# Fitting an antibody to a DUF3243 protein

The antibody in this post covers two helical stretches and their connecting loop on a DUF3243 domain-containing protein from Bacillales. Lysines, polar groups and hydrophobic side chains share this surface.

Target: MLSSFEGFKSYLGDKVSKGEKLGMNEEQLAKTAQKVADYLAKHEEPRNREENLLHELWKVGDKEQQHHLANMLVRLVQ

Starting antibody Fv: VH: QVQLVQSGAEVKKPGASVKVSCKAFGYTFTKYAMHWVRQAPGQGLEWVGWISKDGLDTNYAQKFQGRVTMTRDTSISTAYMELSRLRSDDTAVYYCARNNGDTISMDIWGQGTMVTVSS VL: DIQMTQSPSSVSASVGDRVTIACRASESIIFFLNWYQQRPGKAPQLLIYAAEKLHSGVPSRFSGSGSGTDFTLTINSLQPEDFATYYCQQILRNPLTFGGGTKLEIK

Folding the sequences together gives this model.
């Protein structure tokens, strides 16, 4: 998707801001981010060390852990 | 019970402006963003833009940029779309549609407002 | 802009038939796709959101599937009230474009 961590943060921040303006709260943003992360983990390869770490963390987590990681990512870019 | 009621049909000449209203009933107006969608006679749906729940942010499709203005008045639970410098190809039914933040979808639609632009 | 292509543009079918309508995006929209039904002379109504989730009150004979670029709306056991035009819409990136529509006619 993006070639650097700063690019990833900027992209995610834009999507989170759009969701907030359309009425999504933090819980809805986290659930949506979780679903997007699940999709990307199945269909995309990590492109750098940071993405590889996130990919590996996602793979070992259960649904609740994945939800919390997604929530932390949402908070990171707010 | 939940509904959006739009202003009545308009007939305009080319170059004029039109302002369509959309009044919300049965829900908390300030918790939902609003979309506007148009449909020319016999044609498909075309997204015009949206206005955020607080009214501070808008996004318009490029073809309407500079000609459309979306506003809202929370004191009367009403959203507005104004389209200026009308052309004959702006003839369409204009719909408002509520954005559901949980589903990210247009879950409640107004009945539509026919705007006819003719010389 | 993300282009949304629906096929077929129209379809005729009998009550009880299974009908499949396709929607293709010009780039991946993940699962950010909604389906709407518009009966003649009426405003559109939401059928499906997030590619596969039925909106409240929508009969279970409607289903959605797909992800990425290729999506399908299926109507099982077609009923007379399903006579309408169906639109897909991507909601990933502004402008939130619709497909061109598929008109379903009852034989």
């Amino acid at each position: 998707m993006l070639s650097s961590f700063e690019g990833f943060k900027s992209y995610l921040g834009d999507k989170v801001s759009k969701g907030e303006k359309l009425g999504m709260n933090e819980e809805q943003l986290a659930k949506t981010a979780q679903k997007v992360a699940d999709y990307l983990a199945k269909h995309e390869e990590p492109r750098n060390r940071e993405e590889n770490l996130l990919h590996e963390l996602w793979k070992v987590g259960d649904k609740e852990q994945q939800h919390h990681l997604a929530n932390m990512l949402v908070r990171l870019v707010q | 019970q939940v509904q959006l009621v739009q202003s009545g049909a308009e007939v305009k000449k080319p170059g004029a402006s039109v302002k369509v209203s959309c009044k919300a009933f049965g829900y908390t107006f300030t918790k939902y963003a609003m979309h506007w969608v148009r449909q020319a006679p016999g044609q498909g749906l075309e997204w015009v833009g949206w206005i955020s729940k607080d009214g501070l942010d808008t996004n318009y499709a490029q073809k309407f940029q500079g000609r459309v203005t979306m506003t809202r008045d929370t004191s009367i639970s009403t959203a507005y779309m104004e389209l200026s410098r009308l052309r004959s190809d702006d003839t369409a039914v204009y719909y408002c549609a509520r954005n559901n933040g949980d589903t990210i979808s247009m879950d409640i639609w107004g009945q539509g407002t026919m705007v006819t632009v003719s010389s | 802009d993300i282009q949304m292509t629906q096929s077929p543009s129209s379809v005729s079918a009998s009550v009880g038939d299974r009908v499949t309508i396709a929607c293709r995006a010009s780039e991946s929209i993940i699962f950010f796709l909604n389906w709407y039904q518009q009966r003649p002379g009426k405003a559109p109504q939401l059928l499906i959101y997030a590619a596969e989730k039925l909106h409240s009150g929508v009969p279970s004979r409607f289903s959605g599937s797909g992800s990425g670029t290729d999506f399908t709306l299926t109507i099982n056991s077609l009923q007379p009230e399903d006579f309408a035009t169906y639109y897909c819409q991507q909601i990933l990136r502004n402008p939130l474009t619709f497909g061109g529509g598929t008109k379903l006619e009852i034989k």

Numbering is sequential along each chain. H: and L: mark the binder's heavy and light chains, and residues without a prefix belong to the target. Every structure and effect described here is computed, not measured.

The site runs from K15, K18, K21 and L22, through the loop at G23 and M24, to Q28, T32, K35, V36, Y39, L40 and H43. Initially, the heavy chain covers the loop and its neighbors, while the light chain reaches both helical stretches.

## Step 1: H:A33Q and H:N99Y

Taken together, these substitutions are predicted to disfavor binding. H:A33 in CDR-H1 and H:N99 in CDR-H3 both rest against L22, and the asparagine hydrogen-bonds to its backbone. The variant cannot be placed reliably, perhaps because the larger side chains crowd L22. The starting antibody remains the working design.

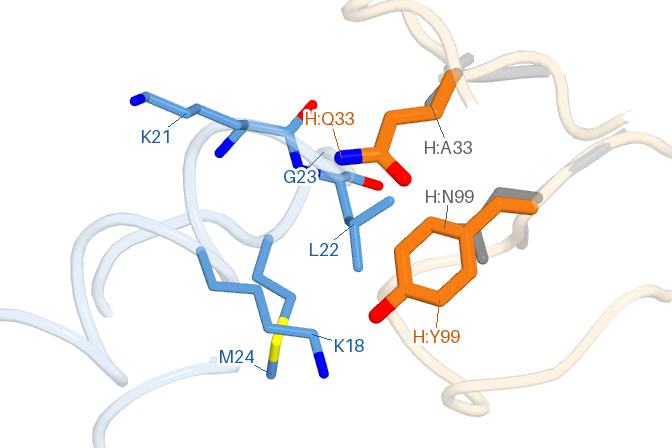
H:A33Q and H:N99Y overlaid on the earlier pose near K21, L22 and M24, with old side chains gray, new ones orange and target residues blue. Each close-up shows one of several predicted models, with close polar atoms joined by dashes; the discussion ignores those that don't recur across predictions.

## Step 2: L:N94D

Were the binder to take on L:N94D, the predicted result would be a large improvement in binding. This CDR-L3 asparagine only grazes K18, whereas the similarly sized aspartate forms a salt bridge with it. Charge pairing seems to outweigh some lost packing at L22 and M24 and a lost backbone hydrogen bond to K18. The substitution is kept.

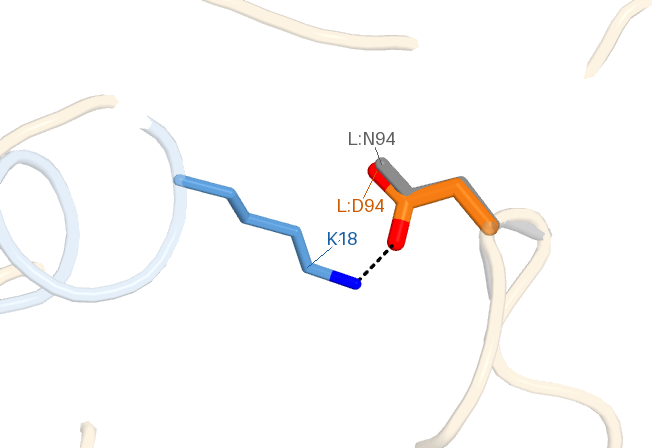
L:N94D beside K18.

## Step 3: H:A33W, L:F32N and L:D94Y

This trio yields a binder expected to grip far less firmly than the working design. It removes the K18 salt bridge, strips an aromatic ring from T32 and V36, and adds bulk beside L22. Any of these could hurt, and the variant's position is too uncertain to say more.

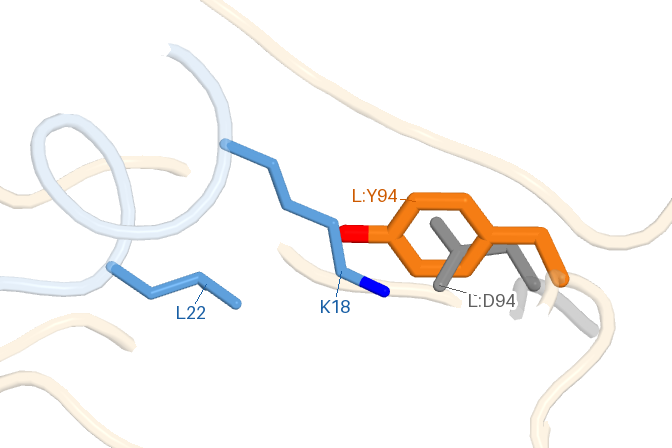
L:D94Y overlaid on the earlier pose, near K18 and L22.

## Step 4: H:A33F

Taken on its own, H:A33F is predicted to disfavor binding strongly. Alanine's methyl group fits against L22, but with phenylalanine no dependable arrangement emerges. Space here probably suits only a small residue, consistent with the glutamine and tryptophan variants.

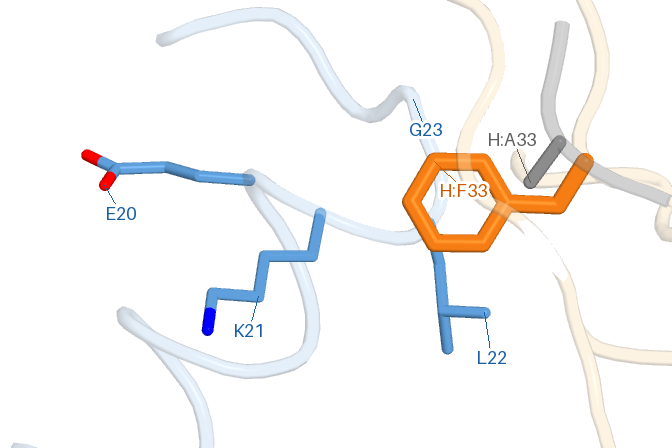
H:A33F near K21, L22 and G23.

## Step 5: H:S52Q, L:I91E and L:L92I

Were the binder to adopt these three, a large loss of binding would be expected. Beforehand, H:S52 lies against K21, L:I91 brushes K18, and the L:L92 backbone hydrogen-bonds to K15. The new contacts cannot be established, so the cause stays open.

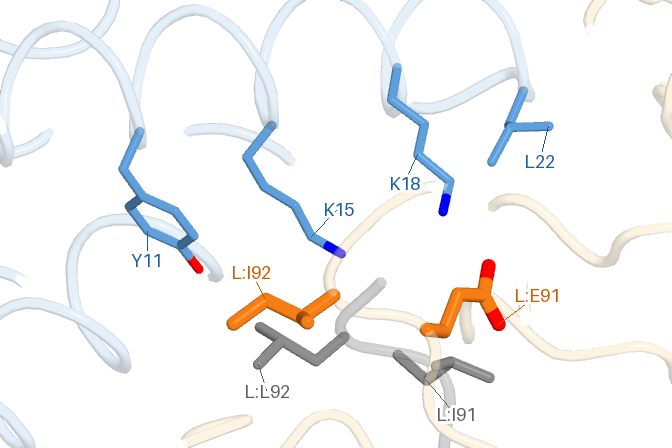
L:I91E and L:L92I near K15, K18 and L22.

## Step 6: L:I91G

L:I91G yields a binder predicted to hold the target less firmly. Glycine gives up the faint touch on K18, and packing also disappears between H:W50 and K21 and between H:D102 and Q28. Isoleucine may brace the surrounding loops in a way flexible glycine cannot.

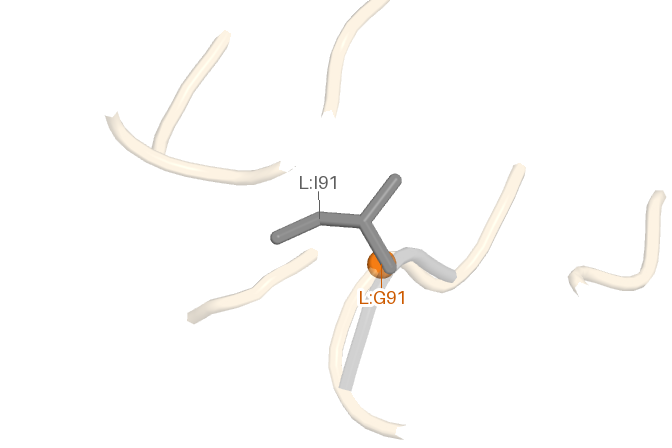
L:I91G, with no target residue close enough to draw.

## Step 7: H:N99G, H:I104M and L:R93S

As a group, these substitutions sharply weaken predicted binding. Glycine drops the asparagine's hydrogen bond to L22, methionine leans on L22 as isoleucine does, and serine loses arginine's marginal contact with K15 and K18. A new backbone hydrogen bond between H:G101 and L22 apparently fails to compensate.

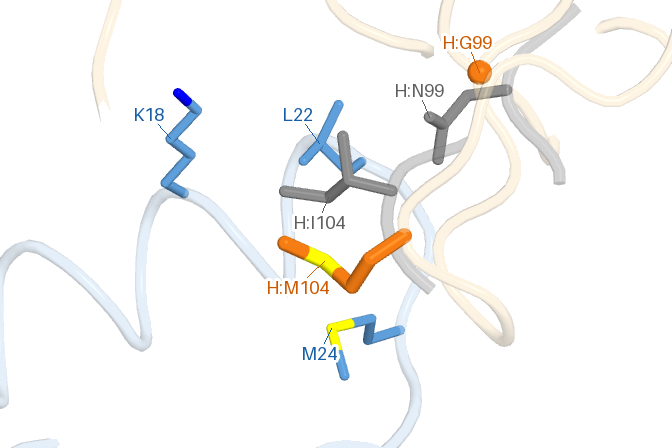
H:N99G and H:I104M near K18, L22 and M24.

## Step 8: H:K53P and L:I30M

Were the binder to take on this pair, modelled binding would improve. In CDR-H2, proline trades a backbone hydrogen bond with K21 for packing against L22 and G23. In CDR-L1, the longer methionine keeps Y39 and also reaches V36 and L40.

Broader nonpolar contact plausibly offsets the losses, which include the H:D57 salt bridge to K21 and the H:N99 hydrogen bond. Both substitutions join the working design, with credit undivided.

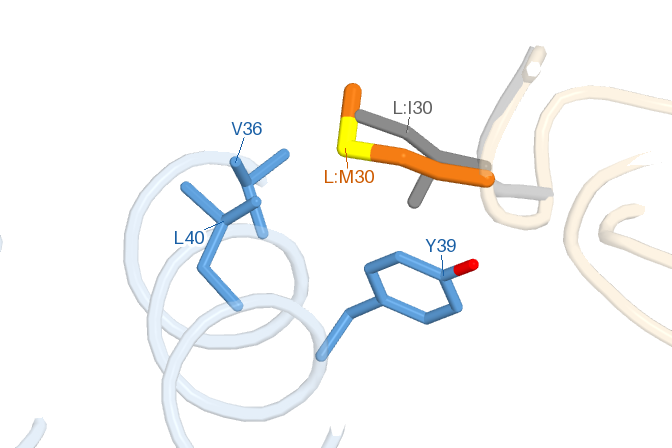
L:I30M beside V36, Y39 and L40.

## Step 9: H:G101T, H:I104L and H:M106L

These substitutions yield a binder expected to grip about as firmly as the working design. Threonine turns glycine's faint contacts into packing against M24 and a hydrogen bond to Q28, but H:D102 stops packing against Q28. H:L104 shifts contact from T32 to M24, and H:L106, like the methionine, has no lasting partner. Gains and losses may cancel, and nothing is kept.

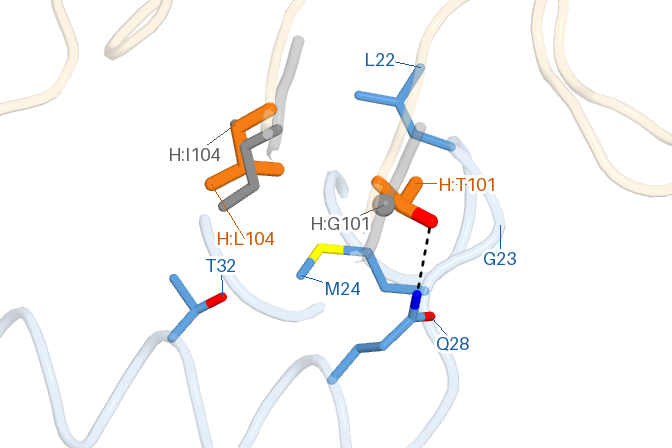
H:G101T and H:I104L near M24, Q28 and T32.

## Step 10: H:S52M and L:R93L

Taken together, these two are computed to disfavor binding strongly. Serine now only skims K21, while methionine spreads over K21, L22 and G23, and H:P53 loses L22. L:L93 stays as marginal as the arginine. Methionine may be displacing its neighbor, though this pair cannot isolate that effect.

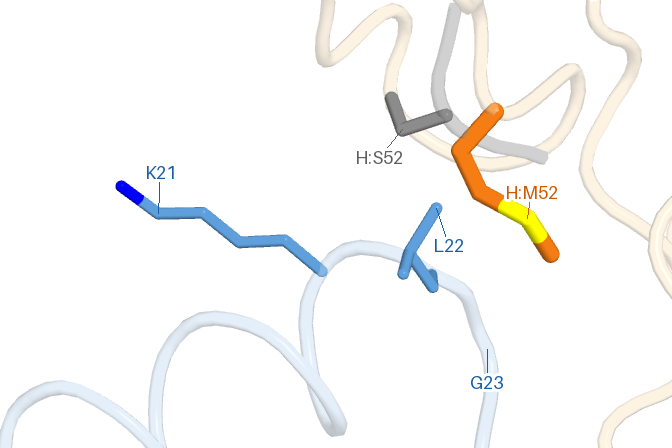
H:S52M beside K21, L22 and G23.

## Step 11: H:G101P, L:E52D and L:R93D

With these three in place, the expected result is an improvement in binding. Proline nestles against G23, M24 and Q28, where glycine offers almost nothing, and may stiffen CDR-H3. L:D93 replaces a positive charge near two lysines with a salt bridge to K15. Neither L:E52 nor L:D52 engages the target consistently.

H:N99 also regains its hold on L22, and the L:L92 backbone its bond to K18. All three substitutions carry forward, their individual contributions unknown.

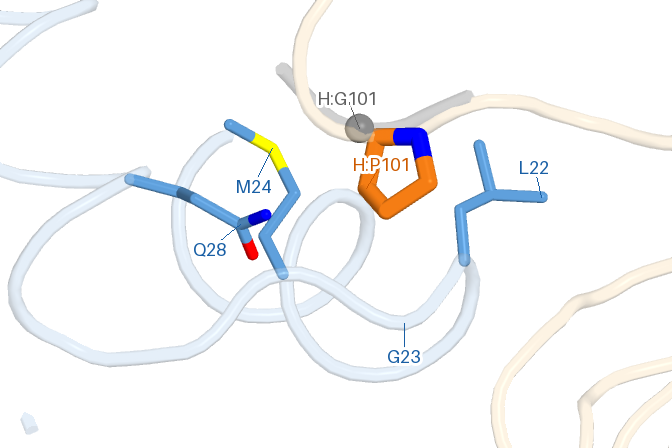
H:G101P near G23, M24 and Q28.

## Step 12: H:S52K

H:S52K yields a binder with a weaker predicted grip. Lysine makes fuller contact with K21 than serine does, but H:P53 loses G23. Added bulk and the meeting of two positive charges are both plausible causes.

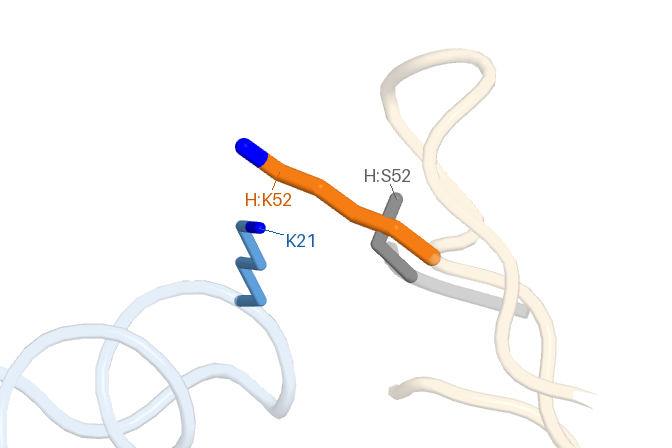
H:S52K beside K21.

## Step 13: H:S52L

On its own, H:S52L is predicted to disfavor binding strongly. Leucine presses against K21 and L22, while H:A33 loses L22, H:W50 loses K21 and H:P53 loses G23. Because leucine is uncharged, crowding looks like the common problem among replacements for this serine.

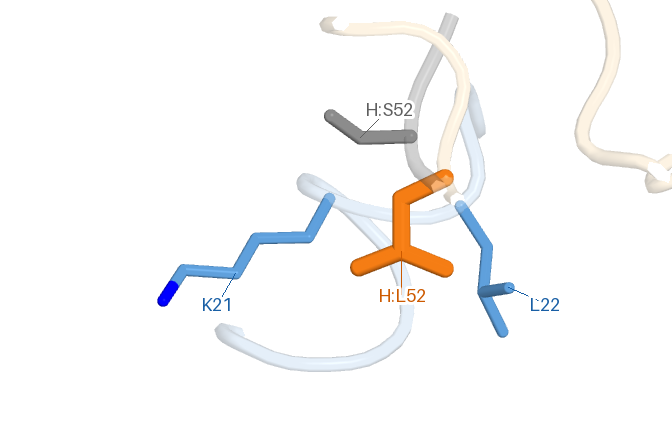
H:S52L beside K21 and L22.

## Step 14: H:I104E and L:D93Y

Were the binder to accept both, the computed result would be a loss of binding. Glutamate exchanges isoleucine's packing against T32 for a hydrogen bond and meets M24. Tyrosine lies along K15 and hydrogen-bonds to Y11, but the K15 salt bridge disappears, as does the L:L92 bond to that lysine. Losing the charge pair or partly burying glutamate could explain the decline.

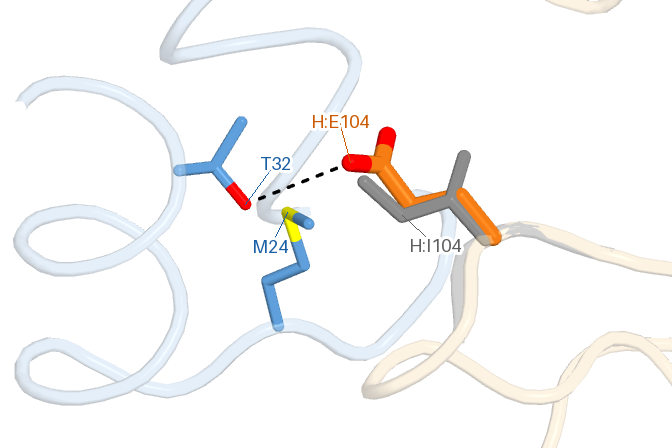
H:I104E near M24 and T32.

## Step 15: H:N99H and H:I104L

This pair yields a binder predicted to grip about as firmly as before. Histidine stays against L22 without the asparagine's hydrogen bond, and leucine again swaps T32 for M24. These positions seem to allow some variation, and the working design stays unchanged.

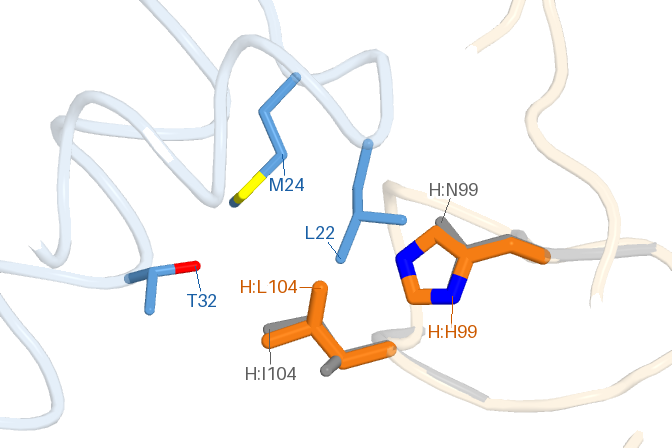
H:N99H and H:I104L near L22, M24 and T32.

## What this target wants

The best design comes from step 11 and carries H:K53P, H:G101P, L:I30M, L:E52D, L:R93D and L:N94D. Its interface is confidently modelled, and its predicted binding is far better than the starting antibody's.

Final design: VH: QVQLVQSGAEVKKPGASVKVSCKAFGYTFTKYAMHWVRQAPGQGLEWVGWISPDGLDTNYAQKFQGRVTMTRDTSISTAYMELSRLRSDDTAVYYCARNNPDTISMDIWGQGTMVTVSS VL: DIQMTQSPSSVSASVGDRVTIACRASESIMFFLNWYQQRPGKAPQLLIYAADKLHSGVPSRFSGSGSGTDFTLTINSLQPEDFATYYCQQILDDPLTFGGGTKLEIK

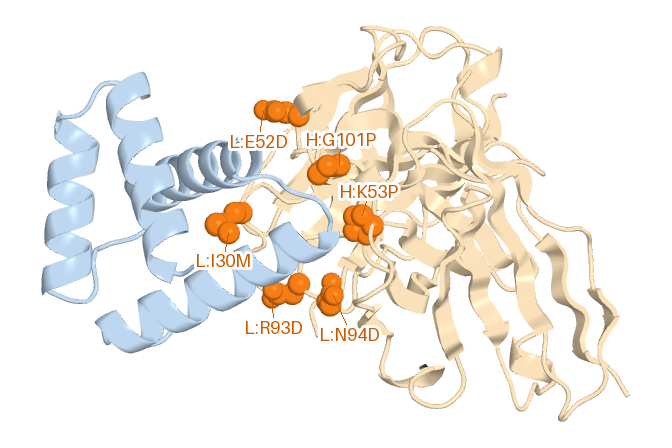
The final complex, with the target pale blue, the binder pale orange and side chains that differ from the start as orange spheres.

The predictions favor aspartates in CDR-L3 facing the target's lysines. L:D94 opposite K18 has the clearest support, while L:D93 opposite K15 is favored as part of a group. H:D57 adds a third salt bridge, to K21.

They also favor nonpolar cover elsewhere. L:M30, L:F31 and L:F32 span T32 to L40, while H:W50 and the compact H:P53 and H:P101 fit around the loop. H:N99 and H:D102 supply hydrogen bonds to the L22 backbone and Q28.

The changes to avoid, by these predictions, are enlarging H:A33 or H:S52 and trimming L:I91 to glycine. Around K21 and L22 especially, a bigger side chain can gain contacts of its own while costing its neighbors theirs.